User: The target is a DUF4879 domain-containing protein from Laceyella, possibly just one domain of it. How does my starting antibody Fv sit on it?

Target: MKGMVFMVKKGKGCTYALVTAMLLSGFAFPSVAGAAVTGHVYWSGAGVLYPGESIHSGKVFLPKGTKVLEITQIASGRDGEDPWQGSYEIKLLNRRGQVVDSCLGDNYNFQTTGECYLEGAKTGIHEVQITNLSSPEMNVLSAKLRD

Starting design: VH: EVQLVESGGGLVQPGGSLRLSCAASGFTLSDYEINWVRQAPGKGLEWVGEIDAKSRGSTTHYAESVKGRFTISRDDSKNSLYLQMNSLKTEDTAVYYCARLGYYWGSYSLDDDTSGPWGQGTTVTVSS VL: DIVMTQTPLSLSVTPGQPASISCKSSQSLLDDNDENLLNWVLQKPGQSPQRLIYEASKRFSGVPDRFSGSGSGTDFTLKISRVEAEDVGVYYCMQSFRYITFGQGTKLEIK

In silico complex, binder last:
């Protein structure tokens, strides 16, 4: 079963709120991402991240404006009744390695899909980094940087 | 003193493969973006591709003319990088340089405005 | 791709006289930090290339001050105030705004 998780912008006093639980026992939800993404996709990636590891997009040329990092992921490795597995971070970096914007998210032992809104990009080369901060294993099934 | 030294050039038939090496000394290669640049006989410089610093994920990018045929990799334990060239064409005939060219995250120091080294080049000839 | 166009492609200069090389890019090289991501590269006869200028106007360490770069956006110039015999070679402009592209080169000779 899939769910929708919204990541709230990190920094400048933003509050982190992730809202969605999926029941593993047979609920079906339509994707909350809606119809096909209509904006340009600048980068896509996937991978398994252990604690402290990152997916790096490499150099991506971005026009000025807000970008969306759409991410589908599932984590594992923590025992117990709480489905929470840890946290992760998405950063948009400029050419000089300065953080333009970031999001903080929570990992669960069920699949989630969410959107990170990254504001303040200027025209030029950027990098996106997705870092597993604390989950024993974070499986990024799909990540897309788009308009 | 910082230095890059290329090796592995030679004569190869069209469709063949060749692996070039670039050994660094005097600096930690993985802290910097490193580029491959080639120069065909009597022609100008042409960018081939790059590998980013480890702090940027060691990601690679290639010129369209070589994409899918060439692969850049780095061995941090040997402070060396490689250019694997497959499906070689006669137009790949050139002197190949590795060079520290880009200004990128982790490759710039306030005390170091050195142009960065280029290697001496290694010659690849693709001929029947 | 960003296309880099140099003029002239060949230049013959009397020693001690100035030289000027133009480079035009097909799009602006000005980044969001107001720096022009344009380099000048010299390849002396029989040698590997070396960079002289970065960010349009900044000299690398050890580059003589007779070399100066100027320009912004799409139009850039390299000037040599007094050409010396050791300045012979091929000069390339190189953009690093979106990957790397070189101009065609300008061959400088002493007459």
């Amino acid at each position: 079963m899939k769910g929708m998780v919204f990541m709230v912008k990190k920094g400048k006093g933003c509050t982190y709120a992730l809202v969605t639980a999926m029941l593993l026992s047979g609920f079906a939800f339509p994707s909350v991402a809606g119809a096909a993404v209509t904006g340009h996709v600048y980068w896509s990636g996937a991978g398994v991240l252990y604690p402290g590891e990152s997916i790096h997009s490499g150099k991506v040329f971005l026009p000025k404006g807000t970008k969306v990092l759409e991410i589908t992921q599932i984590a594992s490795g923590r025992d117990g009744e709480d489905p929470w597995q840890g946290s992760y971070e998405i950063k948009l970096l400029n050419r000089r390695g300065q953080v333009v914007d970031s999001c903080l998210g929570d990992n669960y032992n069920f699949q989630t899909t969410g959107e990170c809104y990254l504001e303040g990009a200027k025209t030029g080369i950027h990098e996106v980094q997705i870092t597993n901060l604390s989950s024993p294993e974070m499986n990024v099934l799909s990540a897309k940087l788009r308009d | 003193e910082v230095q890059l030294v290329e090796s592995g050039g030679g004569l190869v038939q069209p469709g063949g493969s060749l692996r070039l090496s670039c050994a660094a000394s005097g600096f930690t290669l993985s802290d910097y973006e490193i580029n491959w640049v080639r120069q065909a006989p009597g022609k100008g410089l042409e960018w081939v591709g790059e590998i980013d610093a480890k702090s940027r994920g060691s990601t690679t990018h290639y010129a369209e003319s070589v994409k899918g045929r060439f692969t850049i990799s780095r061995d941090d334990s040997k402070n060396s990088l490689y250019l694997q060239m497959n499906s070689l064409k006669t137009e790949d005939t050139a002197v190949y340089y590795c060079a520290r060219l880009g200004y990128y995250w982790g490759s710039y120091s306030l005390d170091d405005d050195t142009s960065g080294p280029w290697g001496q080049g290694t010659t690849v000839t693709v001929s029947s | 791709d960003i296309v880099m166009t140099q003029t002239p492609l060949s230049l013959s200069v009397t020693p001690g006289q100035p030289a000027s090389i133009s480079c035009k890019s097909s799009q602006s090289l000005l980044d969001d930090n107001d720096e022009n991501l344009l380099n000048w590269v010299l390849q002396k006869p029989g040698q590997s290339p070396q960079r002289l200028i970065y960010e349009a106007s900044k000299r690398f360490s050890g580059v003589p001050d007779r070399f100066s770069g100027s320009g912004s956006g799409t139009d850039f110039t390299l000037k040599i105030s007094r050409v010396e015999a050791e300045d012979v070679g091929v000069y390339y402009c190189m953009q690093s705004f979106r990957y790397i592209t070189f101009g065609q080169g300008t061959k400088l000779e002493i007459k």

Model: It covers a positively charged patch of loops and strands. With each chain numbered sequentially, target Lys59 forms salt bridges with heavy Glu33 and Glu50 and touches heavy His61 and light Tyr99. Heavy Arg56 pairs with target Glu127, light Asp31 and Glu55 pair with target Arg96, and light Phe97 and Arg98 rest against target Phe61. All structures and outcomes here are computed, not measured.

User: What comes of the first step, heavy Thr59Tyr with light Arg98Val?

Model: It ranks worse, so the start remains the parent sequence, the one each step builds on. Tyrosine reaches beyond target Gly58 to His56 and Ser57, and valine still touches target Phe61. However, heavy Arg56 loses its hydrogen bonds to the target backbone at Asn94 and Arg95, which may outweigh the gains.

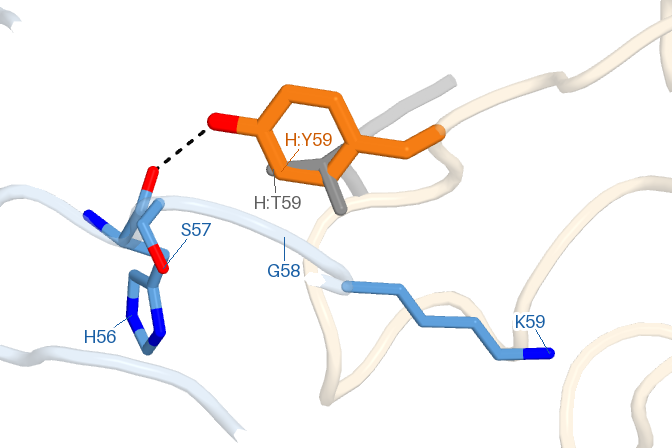
Heavy Thr59Tyr beside target His56 to Lys59, with the old side chain gray, the new one orange and target residues blue. These views use one predicted model apiece and draw its polar contacts as dashes; some don't hold up in repeat predictions, and the text doesn't count them.

User: And heavy Arg56Val with light Asp31Lys?

Model: Predicted affinity falls sharply. The antibody cannot be placed reliably, so its new contacts are unknown. The old residues form salt bridges with target Glu127 and Arg96; valine cannot replace the first, and lysine probably turns the second into repulsion.

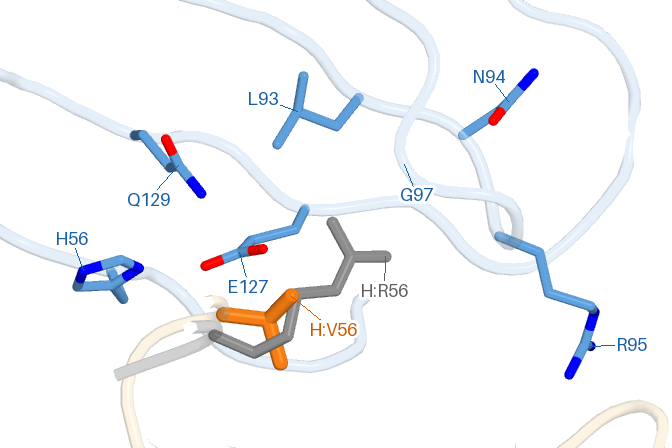
Heavy Arg56Val overlaid on the parent's pose, near target Asn94, Arg95 and Glu127.

User: How about light Asp32Glu with light Arg98Asn?

Model: This pair is predicted to bind better, and both swaps enter the parent sequence. Aspartate only touches target Lys122. Glutamate, one carbon longer, also reaches target Asn94 and forms a salt bridge with target Arg95, while its backbone hydrogen-bonds to Lys122. Asparagine keeps the contact with target Phe61 and removes a positive charge near a basic surface. Either swap could contribute.

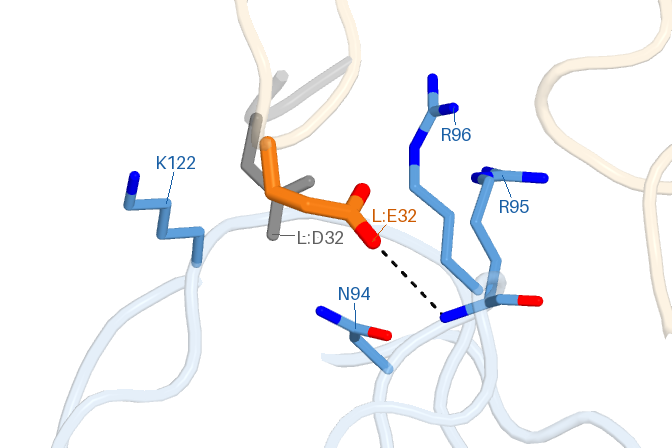
Light Asp32Glu with target Asn94, Arg95, Arg96 and Lys122.

User: What do heavy Arg56Lys and light Leu37Gly do?

Model: The modelled interaction gets much weaker. Lysine keeps the salt bridge to target Glu127 but lacks arginine's hydrogen bonds to the target backbone, and glycine gives up most of leucine's packing against target Arg95. Light Asp31 and Glu32 lose their salt bridges too. Preserving charge is not enough for this pair.

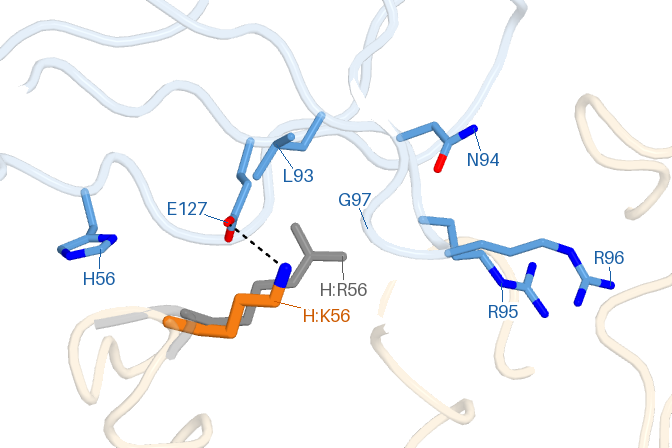
Heavy Arg56Lys near target Asn94, Arg95 and Glu127.

User: And heavy Arg56Asp with heavy Gly57Leu?

Model: That ranks far worse, with no trustworthy placement of the antibody. Aspartate would likely repel target Glu127, arginine's partner, and leucine might crowd a loop where glycine only grazes target His56.

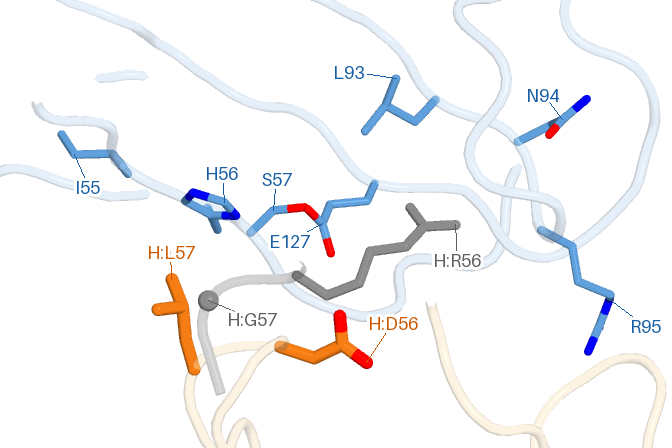
Heavy Arg56Asp and Gly57Leu near target His56, Arg95 and Glu127.

User: What about light Asn33Asp with light Asn98Arg?

Model: Together they are predicted to be harmful. Aspartate adds a salt bridge to the existing contact with target Arg96, while arginine touches target Phe61 as asparagine does. These contacts don't explain the decline, though the restored positive charge may be unwelcome.

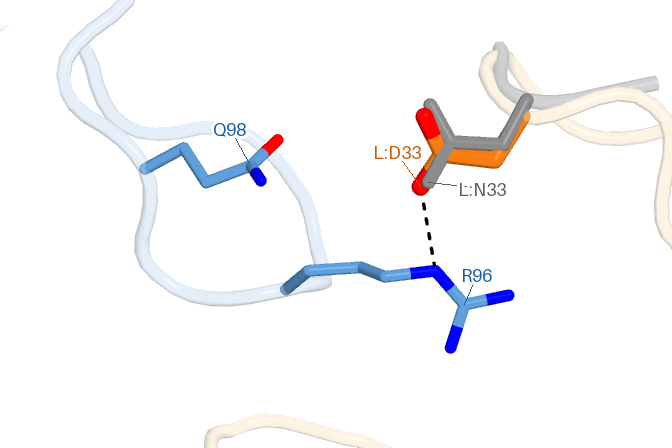
Light Asn33Asp beside target Arg96 and Gln98.

User: And light Ser96Tyr alone?

Model: Predicted affinity falls. The residue's backbone still hydrogen-bonds to target Arg95, but light Glu32 loses its salt bridge there, and heavy His61 loses its hydrogen bond to target Lys59. The bulky ring may shift the surrounding loops.

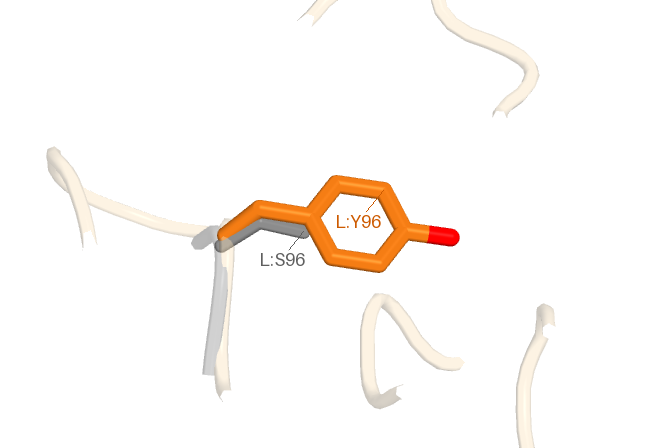
Light Ser96Tyr, with no target residue near enough to draw.

User: How do heavy Asp52Leu and heavy Arg56Tyr fare?

Model: The design is predicted to bind far worse. Leucine packs against target Lys59, which aspartate hardly reaches. Tyrosine lies against target Glu127 without arginine's salt bridge or hydrogen bonds, and light Glu32 and Ser96 lose polar links to target Arg95. Those losses plausibly dominate.

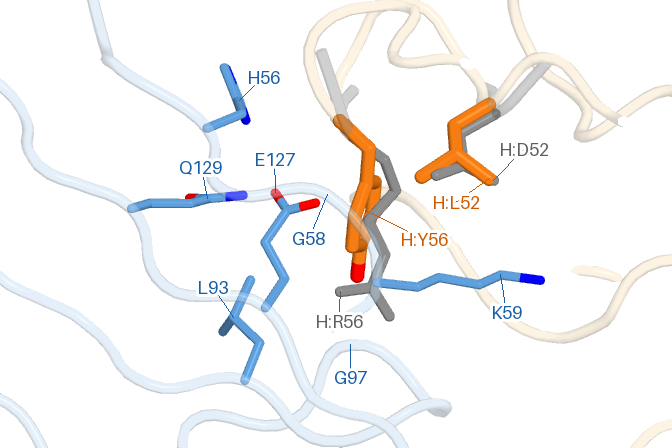
Heavy Arg56Tyr and Asp52Leu near target His56, Lys59 and Glu127.

User: And heavy Asp52Leu with light Tyr99Phe?

Model: The modelled interaction gets stronger, and both swaps join the parent sequence. Leucine again adds packing against target Lys59, and phenylalanine keeps tyrosine's contact with it. Nonpolar neighbours may suit the lysine's hydrocarbon stem while glutamates hold its charged tip. The gain comes despite heavy Arg56 losing its hydrogen bond, and light Glu32 its salt bridge, to target Arg95.

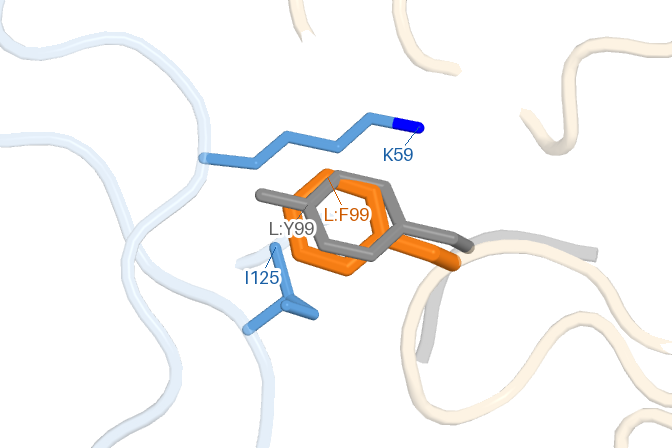
Light Tyr99Phe beside target Lys59 and Ile125.

User: What happens with light Glu32Asp and light Asn98Met?

Model: This step ranks worse. The shorter aspartate stays against target Lys122, hydrogen-bonding through its backbone, but lacks glutamate's hydrogen bond to target Asn94. Methionine keeps the contact with target Phe61. Lost reach is a plausible cause, though neither swap is isolated.

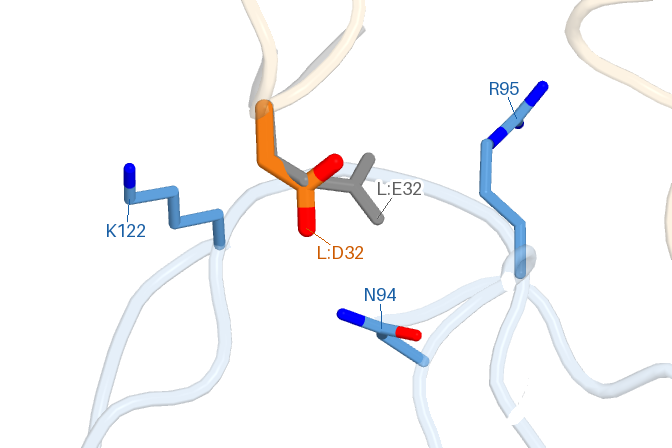
Light Glu32Asp with target Asn94, Arg95 and Lys122.

User: And heavy Tyr103Val with light Phe99Tyr?

Model: The pair is predicted to be harmful. The restored tyrosine hydrogen-bonds to the backbone of target Lys59, but heavy Thr59 loses contact with target His56. Neither residue at heavy 103 touches the target consistently, so the contacts leave the cause unclear.

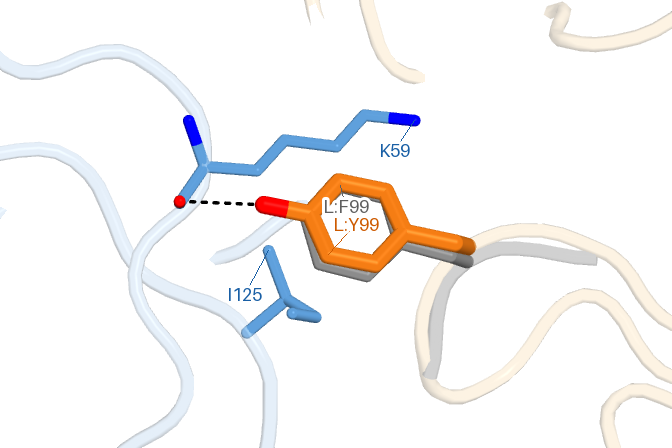
Light Phe99Tyr near target Lys59 and Ile125.

User: What does light Ser96Glu do alone?

Model: Predicted affinity rises, and the parent sequence takes the swap. The hydrogen bond from its backbone to target Arg95 persists, while heavy Trp105 moves from target Lys59, Ile125 and His126 to Leu93 and Gly97. Glutamate makes no salt bridge to the target, so it may act through that rearrangement or by longer-range attraction to the basic patch.

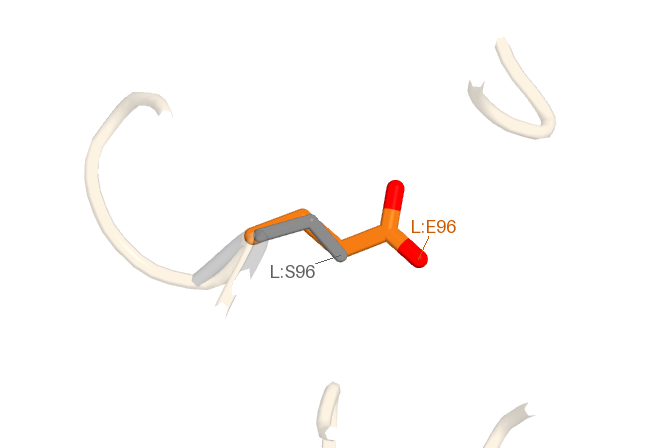
Light Ser96Glu, with no target residue within drawing range.

User: How about heavy Leu110Val with light Phe99Tyr?

Model: The modelled interaction gets weaker. Heavy 110 has no stable target contact before or after. Tyrosine again adds a hydrogen bond to target Lys59, while light Glu32 loses packing against target Asn94. Both steps restoring the hydroxyl rank worse, suggesting phenylalanine fits better, although each includes another swap.

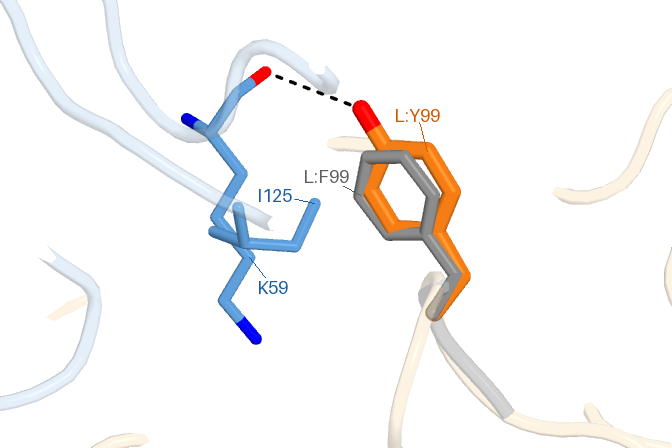
Light Phe99Tyr alongside target Lys59 and Ile125.

User: And light Asn98Arg with light Phe99Leu?

Model: Predicted affinity falls steeply. Arginine keeps the contact with target Phe61, but leucine scarcely reaches target Lys59, and heavy Trp105 returns to its earlier partners. Losing the ring's broad face and adding positive charge could both matter.

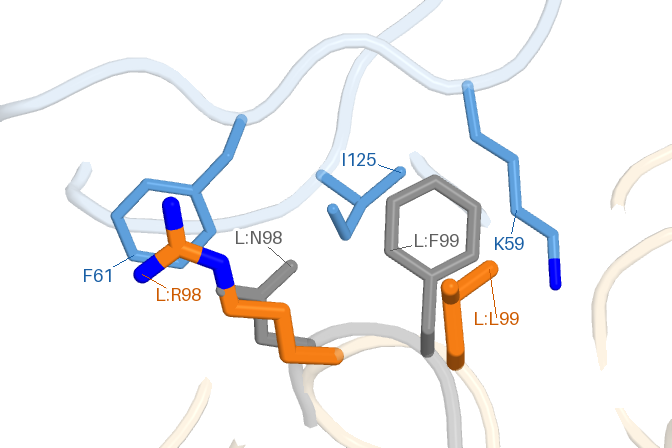
Light Asn98Arg and Phe99Leu with target Lys59, Phe61 and Ile125.

User: What about heavy Arg56Thr with light Glu96Met?

Model: It is predicted to bind worse. Short, neutral threonine only brushes target His56 and Glu127, forfeiting the salt bridge. Methionine retains the backbone hydrogen bond to target Arg95 but removes a possibly useful negative charge.

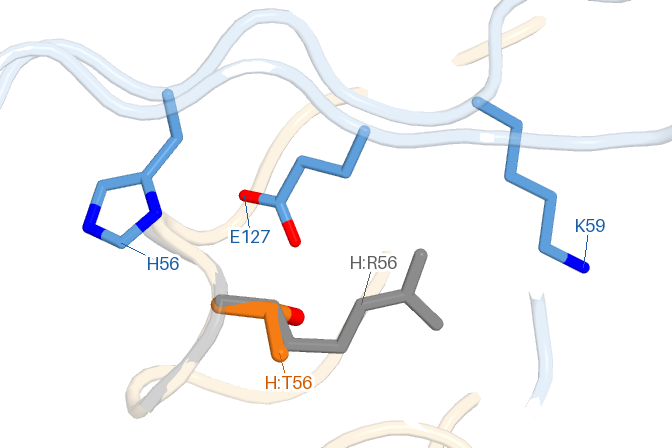
Heavy Arg56Thr near target His56, Lys59 and Glu127.

User: Which design ranks best overall?

Model: The one carrying heavy Asp52Leu and light Asp32Glu, Ser96Glu, Arg98Asn and Tyr99Phe. It ranks far better than the start, and its interface is predicted with confidence.

Final design: VH: EVQLVESGGGLVQPGGSLRLSCAASGFTLSDYEINWVRQAPGKGLEWVGEILAKSRGSTTHYAESVKGRFTISRDDSKNSLYLQMNSLKTEDTAVYYCARLGYYWGSYSLDDDTSGPWGQGTTVTVSS VL: DIVMTQTPLSLSVTPGQPASISCKSSQSLLDENDENLLNWVLQKPGQSPQRLIYEASKRFSGVPDRFSGSGSGTDFTLKISRVEAEDVGVYYCMQEFNFITFGQGTKLEIK

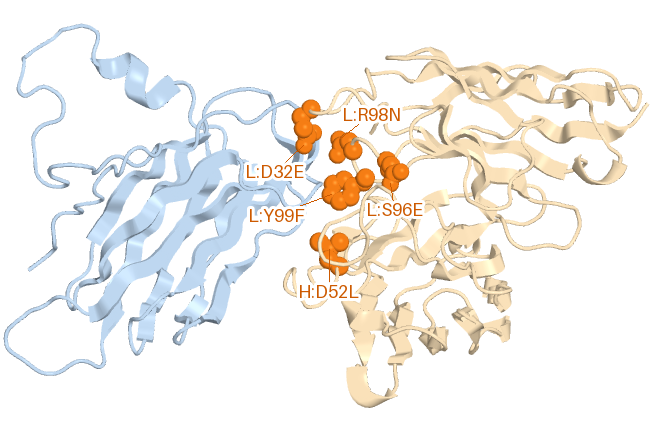
The whole final complex, target pale blue and antibody pale orange, with side chains that differ from the start as orange spheres.

User: What does this target want from a binder?

Model: The predictions favor surrounding target Lys59 with acids at heavy 33 and 50, leucine at heavy 52 and phenylalanine at light 99. They also favor an acidic light chain: Asp31 paired with target Arg96, Glu32 reaching target Asn94 and Lys122, and Glu96. Light Leu37, light Phe97 and heavy Trp105 supply further packing, and neutral light Asn98 sits against target Phe61.

Arginine appears preferred at heavy 56, opposite target Glu127: every replacement ranks worse, though always alongside a second swap. With the same caveat, the predictions discourage positive charge at light 31 or 98, glycine at light 37 and leucine at light 99. Tyrosine at light 96 is predicted to be harmful on its own.